Client: Which surface of the target does this antibody Fv cover? The target is the ribonuclease P protein component from Candidatus Berkelbacteria, possibly just one domain.

Target sequence: MLKNIHRLRKSREIQRVFQKGKQTRSQNFIIRYLPSRNQVSRFAFVVGTKVDKRATRRNALKRQMREVVRKNLEKVPAGFDIIIIGNKIPNWPIEQKKIVDELGKLLLSLH

Starting Fv: VH: QVQLQQPGAELVKPGASVKLSCKASGYIGTSTGIHWVKQRPGHGLEWIGEIFLGYNRVNYNEKIQKKATLTADKSSSTAFMQLSSLTSEDSAVYYCARLNKVTMDSVWGAGTTVTVSS VL: DILLTQSPAILSVSPGERVSFSCRASQSVIDLLHWYQQRTNGSPRLLIKYASELESGIPSRFSGSGSGTDFTLSINSVESEDIANYYCQQGLLYPSTFGSGTKLEIK

Structure prediction before any mutation:
């Protein structure tokens, strides 16, 4: 699991990333990110009802996204507050390999 | 495993500049920073800044003074620190280090002794 | 900037004694507080990471405790090879900062 030091939780801080952060995207994910005084990068995960109306499905995607971050944590650039947004995903259930490859590559591109 | 190689000594005159090198031997990820730390004789450790080798993203200690410029050459896995307008206060050992907050690796160079004398 | 205050400046103890080093942060650093040893003419060497995790290859006589603002490094039975300066370092916020150090002397 992602340690608490890597979790972006405060609503004000999340709002700052949405308002002032840079954005990068892939087919199925959007990442907003902003330099931070924190030396370790912190992550928030957003999956809206537009992706799936069922909360269990949204939570399953969030868990998969968190696992990709955990496995790539050493390679993700440090010092950012990062919001990872599940974009529209047309096929369910989502192939785990596709999530890993696509999101992993996107995370390694932040600068 | 990574080792960081630094030249042993630099003798420079007041007012001049010096460029210190820190060459990594072994894998060092493009998203991992190289830190620079100053230690004057008889003094403690003072953090100068951090540079990410894959791109020139830099974090400086602005409190102390804007004395250093950090750069990197990704192709040679080398980080550089240029110290400008040298004074006797800049005479110190300068370490480069990987102070990894995630992998828990701590790798230190042997340090470069900079002596500023007229 | 987070100030780290180490006390005392010098510890002088006999071989086999237990010794403790104090580090106090000016604001919470959670558990992102690390301890280093530096022998004369040597580079710093990581001992304890995340306040309490012993680094690989470090003797088990070293231990760390604390969280937030108050942290302690301990050696449960000091050996002559432990003569060194000891520094705490916080990795939570930029700029990273070190404490002023505590020198350990053996009588």
């Amino acid at each position: 699991m992602l340690k608490n030091i890597h979790r972006l939780r405060k609503s004000r801080e999340i709002q700052r990333v949405f308002q002032k952060g840079k954005q990068t995207r892939s087919q199925n994910f959007i990442i907003r990110y902003l330099p931070s005084r924190n030396q370790v990068s912190r992550f928030a995960f957003v999956v809206g009802t537009k992706v799936d109306k069922r909360a269990t499905r949204r939570n399953a995607l969030k868990r998969q996204m968190r696992e990709v971050v955990r496995k790539n944590l050493e390679k993700v650039p440090a010092g950012f507050d990062i919001i990872i947004i599940g974009n529209k995903i047309p096929n369910w259930p989502i192939e785990q390999k596709k999530i890993v490859d696509e999101l992993g590559k996107l995370l390694l591109s932040l600068h | 495993q990574v080792q960081l190689q630094q030249p042993g000594a630099e003798l420079v005159k007041p007012g001049a500049s010096v460029k210190l090198s820190c060459k990594a031997s072994g894998y060092i990820g493009t998203s991992t920073g190289i830190h620079w730390v100053k230690q004057r004789p008889g003094h403690g450790l003072e953090w100068i800044g951090e540079i990410f080798l894959g791109y020139n993203r830099v974090n400086y200690n602005e409190k102390i003074q804007k004395k250093a410029t950090l750069t990197a050459d990704k192709s040679s896995s080398t980080a550089f620190m240029q110290l400008s307008s040298l004074t006797s206060e800049d005479s110190a050992v300068y370490y480069c280090a990987r102070l990894n907050k995630v992998t828990m690796d701590s790798v230190w160079g042997a340090g470069t002794t900079v002596t500023v004398s007229s | 900037d987070i100030l780290l205050t180490q006390s005392p400046a010098i510890l002088s103890v006999s071989p086999g004694e237990r010794v403790s080093f104090s580090c106090r942060a000016s604001q919470s650093v959670i558990d992102l507080l690390h301890w280093y040893q530096q022998r004369t003419n040597g580079s710093p060497r990581l001992l304890i990471k995340y306040a309490s995790e012993l680094e690989s290859g470090i003797p088990s006589r070293f231990s760390g405790s604390g969280s937030g603002t108050d942290f302690t490094l301990s050696i449960n039975s000091v050996e002559s090879e432990d003569i060194a300066n000891y520094y705490c370092q916080q990795g939570l916020l930029y700029p990273s900062t070190f404490g002023s150090g505590t020198k350990l002397e053996i009588k």

Consultant: The light chain covers the target's Arg37 to Gln39 loop and its N-terminal Lys3 and Ile5. The heavy chain mainly covers Glu74 to Phe80, where a helix runs into a loop. Every structure and binding effect here is computed, not measured. Numbering is sequential along each chain; binder residues are marked heavy or light, and the rest are the target's.

Client: Could light L93N with light Y94R cost the binder some grip?

Consultant: Yes, the predicted grip loosens greatly. Both CDR-L3 positions stop packing against Arg37 and Asn38, although light Arg94 adds hydrogen bonds to the target backbone. Polar contacts seem a poor substitute for that packing. The starting design remains the incumbent, the best so far.

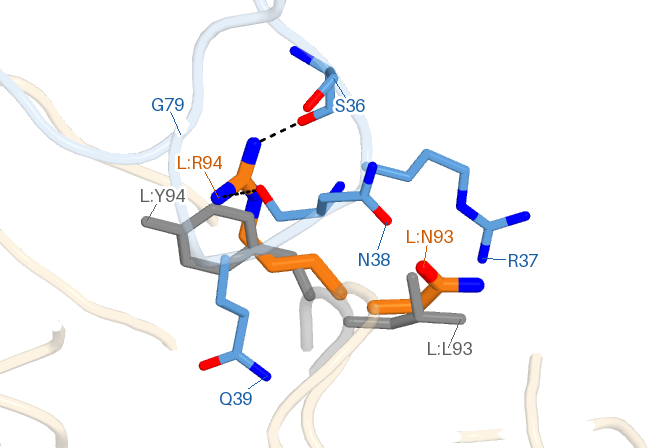
Light Y94R and L93N beside target Ser36 to Gln39, with old side chains gray, new ones orange and target residues blue. Here and below, any dashes link polar atoms that lie close in one sampled model; the text follows the consensus of the predictions, so the two can differ.

Client: Is a design with heavy G29N and light L92R tighter or looser than the incumbent?

Consultant: Tighter, by prediction, so both mutations carry forward. Heavy Asn29 in CDR-H1 brushes Glu74, where glycine has no steady contact, and light Arg92 keeps leucine's backbone hydrogen bond with Gln39. These small differences don't explain the gain.

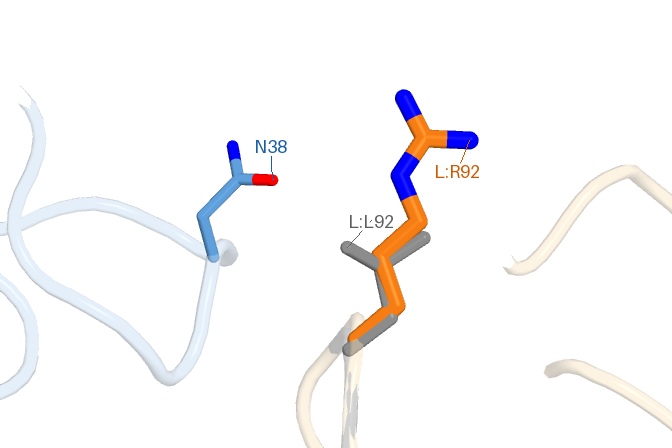
Light L92R near target Asn38.

Client: Are heavy F52N and light Y94V tolerated without loss of affinity?

Consultant: No, predicted affinity drops. Heavy Asn52 in CDR-H2 gives up phenylalanine's contact with Ala78. Light Val94 keeps the backbone bonds to Arg37 but no longer lies against the loop. Losing either aromatic ring could account for the drop.

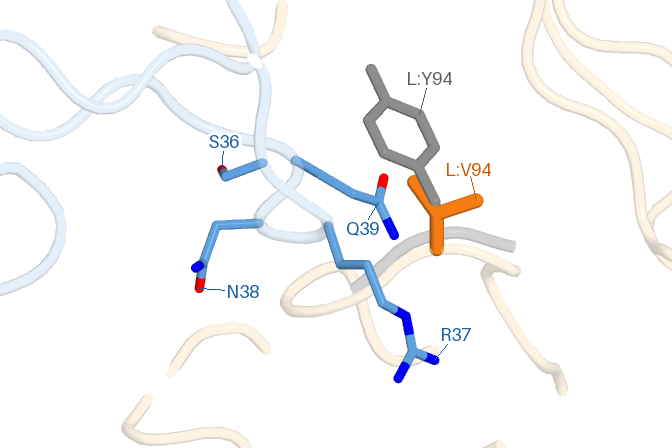
Light Y94V beside target Ser36 to Gln39.

Client: Can heavy F52M with light L93H be regarded as beneficial?

Consultant: No, the pair is predicted to be detrimental. Light His93 retains leucine's contacts and adds a hydrogen bond to Asn38, but heavy Met52 loses Ala78. A flexible side chain may cover that small nonpolar residue less well than a ring.

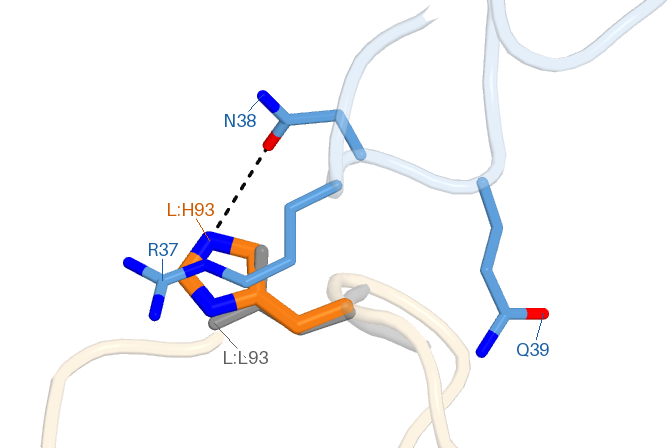
Light L93H beside target Arg37, Asn38 and Gln39.

Client: How does a design with heavy Y55F, heavy K101L and light L93F stack up against the incumbent?

Consultant: Behind it on predicted binding. Heavy Phe55 still rests on Pro77 and His111, and light Phe93 keeps the loop contacts. Heavy Leu101 in CDR-H3 cannot make lysine's hydrogen bond to Gln39, which is the likeliest cost.

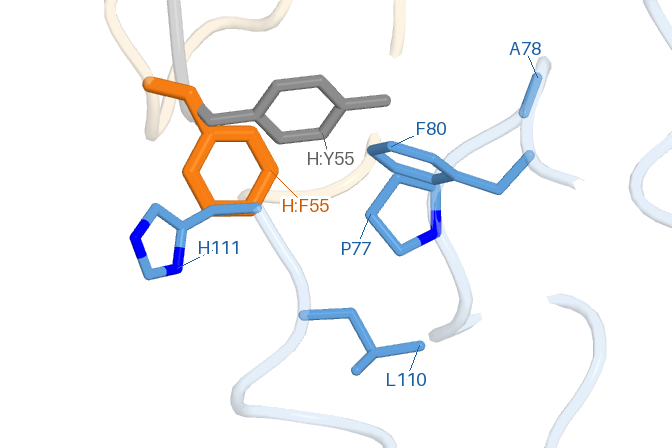
Heavy Y55F near target Pro77, Phe80 and His111.

Client: Could heavy T30S, light L93V and light Y94E weaken the hold?

Consultant: Yes, the modelled hold weakens sharply. The binder's placement becomes too uncertain to read new contacts. Heavy Thr30 has no steady contact to lose, so suspicion falls on replacing light Leu93 and Tyr94, which both lie against Arg37 and Asn38.

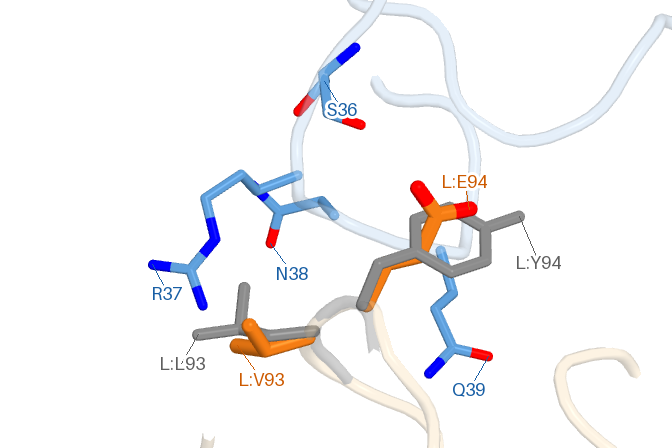
Light Y94E and L93V, laid onto the earlier design's pose, beside target Ser36 to Gln39.

Client: Relative to the incumbent, is heavy R57H with light G91A tighter or looser?

Consultant: Looser, as computed. Heavy His57 loses arginine's hydrogen bond to the Ala78 backbone, perhaps for lack of reach. Light Ala91 only grazes Gln39, as glycine does.

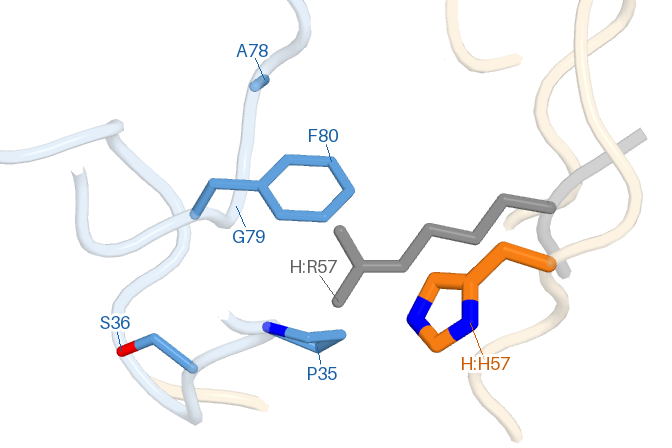
Heavy R57H near target Pro35, Ala78 and Phe80.

Client: Are heavy N29D, heavy V102F and light L93F tolerated?

Consultant: No, some predicted affinity is lost. Heavy Phe102 keeps Leu73 but trades valine's contact with Glu74 for His6. Heavy Asp29 skims Glu74 and Lys75, and light Phe93 preserves leucine's contacts. Heavy Lys101 and Thr103 even gain hydrogen bonds to Glu74, so the contacts give no clear cause.

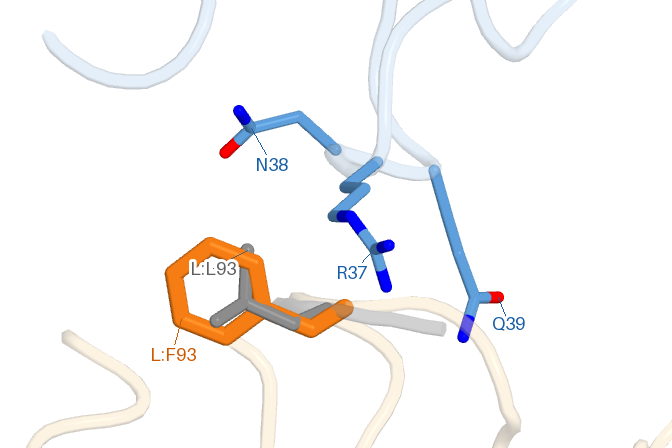
Light L93F beside target Arg37, Asn38 and Gln39.

Client: Does heavy S31A with light Y50F benefit engagement of the target?

Consultant: Yes, a benefit is predicted, and this becomes the incumbent. Heavy Ala31 sits against Lys75 as serine does, and light Phe50 in CDR-L2 stays at the fringe of Lys3 and Ile5. Each mutation removes a hydroxyl. Heavy Asn100 gains a hydrogen bond to the Glu74 backbone, so the effect may be indirect.

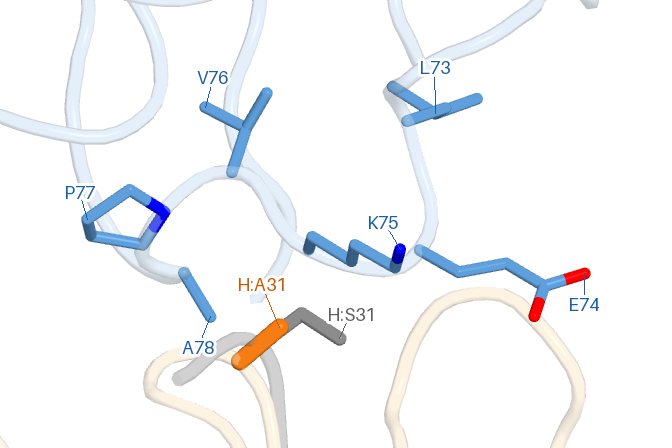
Heavy S31A beside target Leu73 to Ala78.

Client: How does heavy F52L with heavy V102Y compare with the incumbent?

Consultant: It falls behind in predicted binding. Heavy Tyr102 keeps valine's contacts, reaches His6, Val40 and Ala78, and bonds to the backbone of Val76 and Pro77. But heavy Leu52 hardly reaches Ala78, heavy Ala31 loses Lys75, and light Leu32 loses Val40. The bulky tyrosine may displace its neighbours, or the missing phenylalanine may matter more.

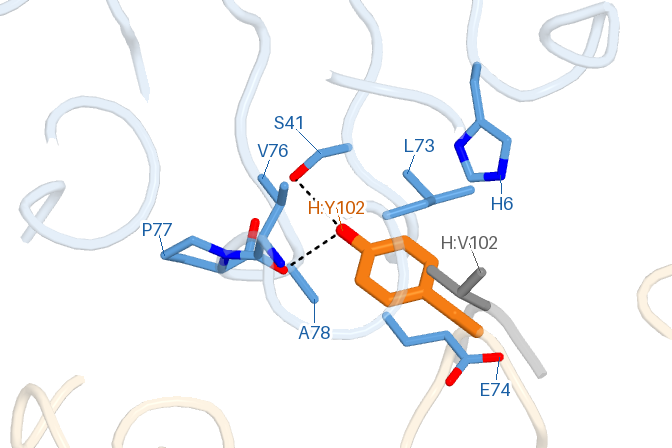
Heavy V102Y among target His6, Leu73, Glu74 and Val76 to Ala78.

Client: Could heavy A31R, light I30L and light G91T cost some grip?

Consultant: Yes, the computed grip loosens. Heavy Arg31 adds hydrogen bonds to the backbone of Lys75 and Leu108, but heavy Thr30 and Asn100 lose theirs to Lys75 and Glu74, suggesting that arginine crowds this spot. Light Leu30 keeps Ile5, and light Thr91 still only brushes Gln39.

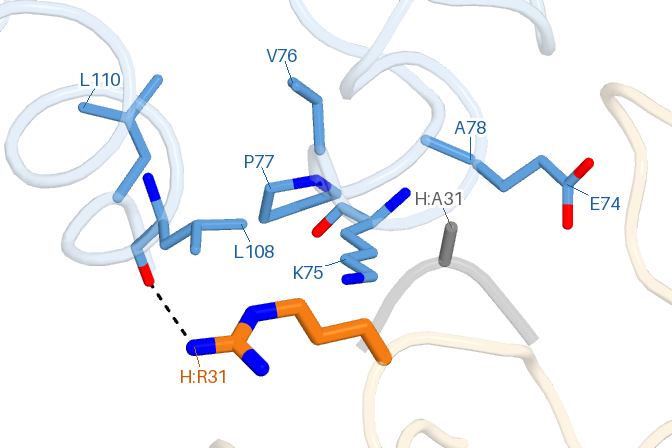
Heavy A31R near target Glu74, Lys75 and Leu108.

Client: Is a design with heavy T30K, light I30Q and light G91L tighter or looser?

Consultant: Tighter in the prediction, and all three carry forward. Heavy Lys30 exchanges threonine's bond to the Lys75 backbone for packing along Lys75 and Pro77 and bonds to the backbone of Leu108 and Leu110. Carbonyls near a helix end generally suit lysine's positive tip. Light Leu91 now presses against Gln39, light Gln30 keeps Ile5, and heavy Asn29 and Ala31 gain hydrogen bonds with Glu74. No single mutation can take the credit.

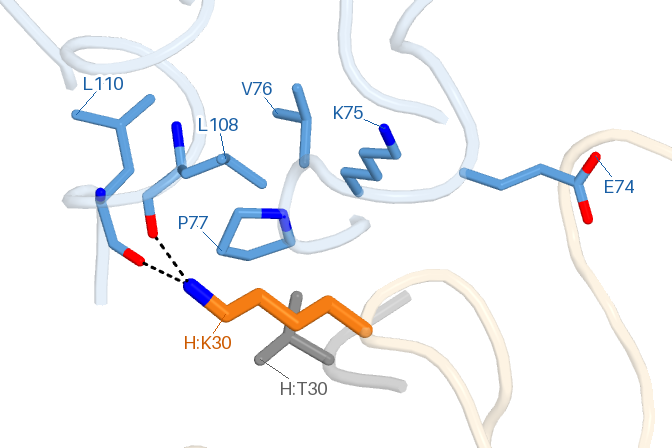
Heavy T30K near target Lys75, Pro77, Leu108 and Leu110.

Client: Are heavy K101D and light L91I tolerated without loss of affinity?

Consultant: No, predicted affinity falls steeply. Heavy Asp101 loses lysine's hydrogen bond to Gln39 and its contact with Ala78, while light Ile91 scarcely meets Gln39. Loosening both chains from the same glutamine is a plausible cause, and heavy Asn29 also lets go of Glu74.

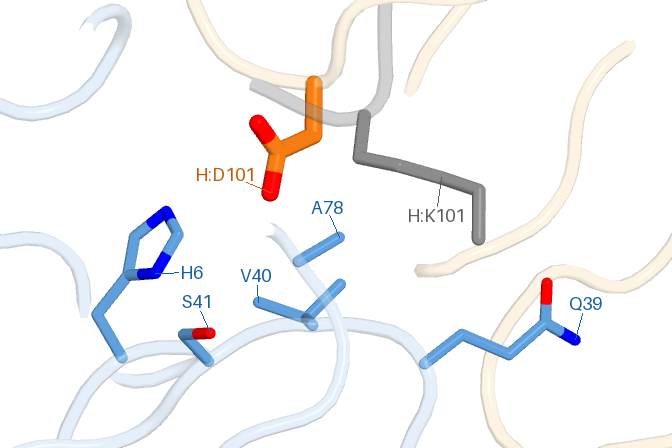
Heavy K101D near target His6, Gln39 to Ser41 and Ala78.

Client: Can heavy K30W, heavy R57I and light L93Y be regarded as beneficial?

Consultant: No, they are predicted to be strongly detrimental. Heavy Trp30 touches Lys75 and His111 but lacks lysine's bonds to Leu108 and Leu110. Heavy Ile57 keeps Phe80 and loses Pro35. Light Tyr93 retains the loop contacts, though light Gln30 and Leu32 lose Ile5 and Val40 respectively, so the damage may be spread across both chains.

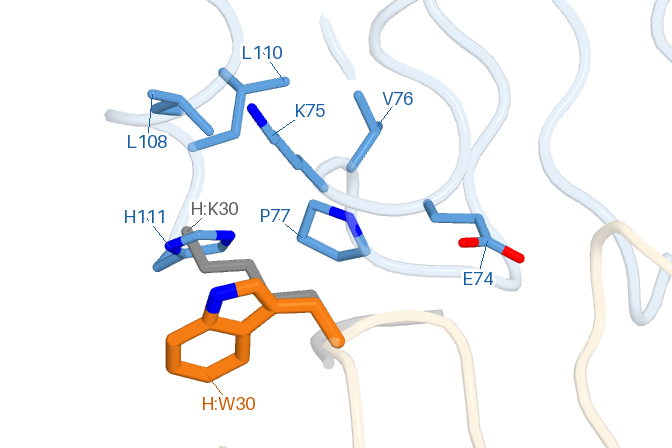
Heavy K30W near target Lys75, Leu108, Leu110 and His111.

Client: How does heavy A31V with light L91R stack up?

Consultant: Far behind the incumbent on modelled binding. Heavy Val31 meets Lys75 and Pro77 in place of alanine's backbone bond with Glu74, and heavy Asn29 loses Glu74 too. The branched side chain may shift CDR-H1. Light Arg91 also gives up leucine's close fit against Gln39.

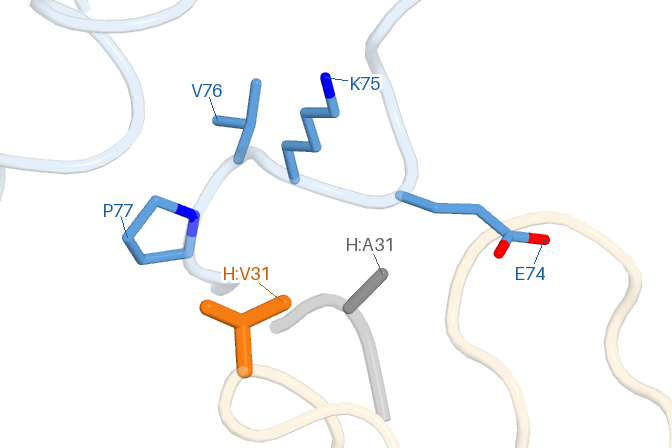
Heavy A31V beside target Glu74 to Pro77, with the old binder laid onto the new pose.

Client: Could heavy R57W, heavy K101D and heavy T103R cost the binder some grip?

Consultant: Yes, a great deal of predicted grip. Heavy Trp57 leaves Pro35 and spreads over Pro77, Phe80, Leu110 and His111. Heavy Asp101 again loses Gln39 and Ala78. Where threonine grazes Glu74, heavy Arg103 brings a positive charge near Arg70, which probably repels it.

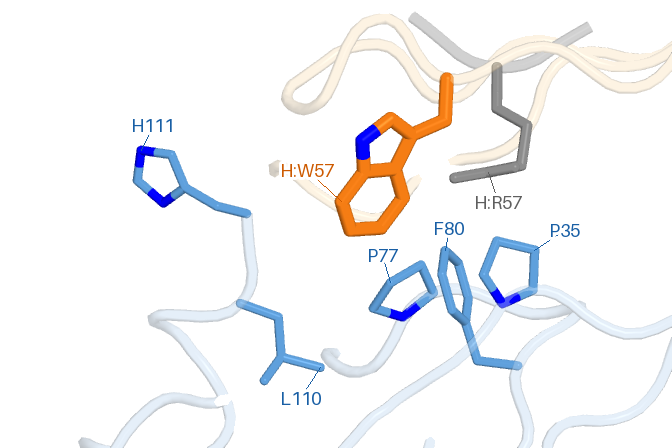
Heavy R57W among target Pro35, Pro77, Phe80, Leu110 and His111.

Client: Relative to the incumbent, is light L32F with light L93V tighter or looser?

Consultant: Much looser, by prediction. Light Phe32 in CDR-L1 keeps leucine's contacts with Ile5 and Val40, but nearby light Gln30 loses Ile5. Light Val93 keeps the backbone bond to Gln39 yet no longer lies against Arg37 and Asn38, perhaps because it is too short.

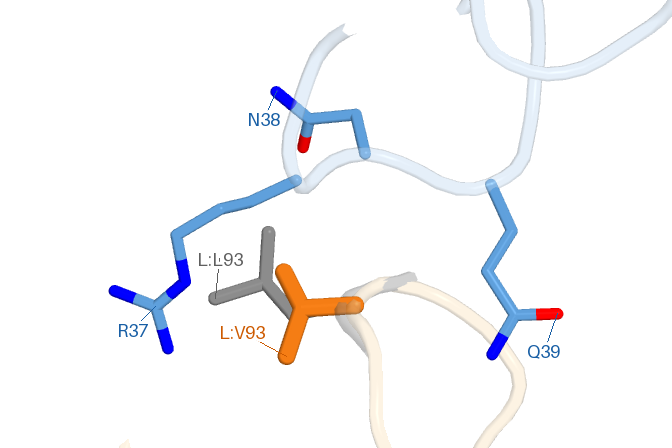
Light L93V beside target Arg37, Asn38 and Gln39.

Client: Are heavy F52N and heavy V102D tolerated?

Consultant: No, the predicted loss of affinity is large. Heavy Asn52 again loses Ala78. Heavy Asp102 leaves Glu74 and bonds to the Ser41 backbone, but its charge sits against nonpolar Val40 and Leu73, which is probably costly.

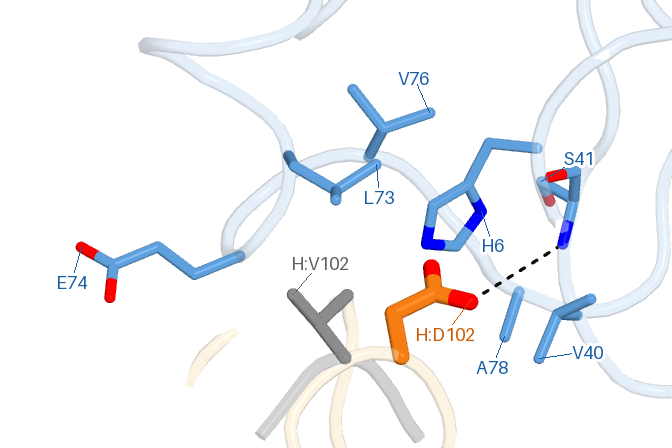
Heavy V102D among target His6, Val40, Ser41, Leu73 and Glu74.

Client: Which design is best overall?

Consultant: The one carrying heavy G29N, T30K and S31A with light I30Q, Y50F, G91L and L92R. It is predicted to bind far better than the start, with a confidently modelled interface.

Final Fv: VH: QVQLQQPGAELVKPGASVKLSCKASGYINKATGIHWVKQRPGHGLEWIGEIFLGYNRVNYNEKIQKKATLTADKSSSTAFMQLSSLTSEDSAVYYCARLNKVTMDSVWGAGTTVTVSS VL: DILLTQSPAILSVSPGERVSFSCRASQSVQDLLHWYQQRTNGSPRLLIKFASELESGIPSRFSGSGSGTDFTLSINSVESEDIANYYCQQLRLYPSTFGSGTKLEIK

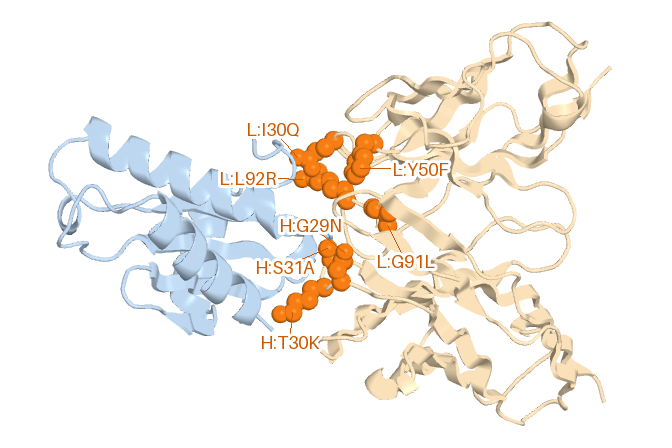
The final complex, with the target pale blue, the binder pale orange and side chains that differ from the start as orange spheres.

Client: What does this target want from a binder?

Consultant: Since the mutations come in groups, each preference is an inference. Along Arg37 to Gln39, the predictions favor backbone hydrogen bonds from light positions 92 to 94, packing from light Leu91, Leu93 and Tyr94, and a long hydrogen-bond donor, heavy Lys101, reaching Gln39.

Around Glu74 to Phe80, they favor polar heavy Asn29 and small heavy Ala31 against Glu74, with heavy Lys30 extending to the backbone of Leu108 and Leu110. They also favor aromatic heavy Phe52 and Tyr55 over Ala78 and Pro77, long heavy Arg57 across Pro35 and Phe80, and compact, nonpolar heavy Val102 on Leu73.

They disfavor losing the ring at heavy 52 or light 94, replacing light Leu93 or heavy Lys101, adding bulk at heavy 31, adding bulk or negative charge at heavy 102, and placing positive charge near Arg70. New contacts often fail to make up for the ones they displace.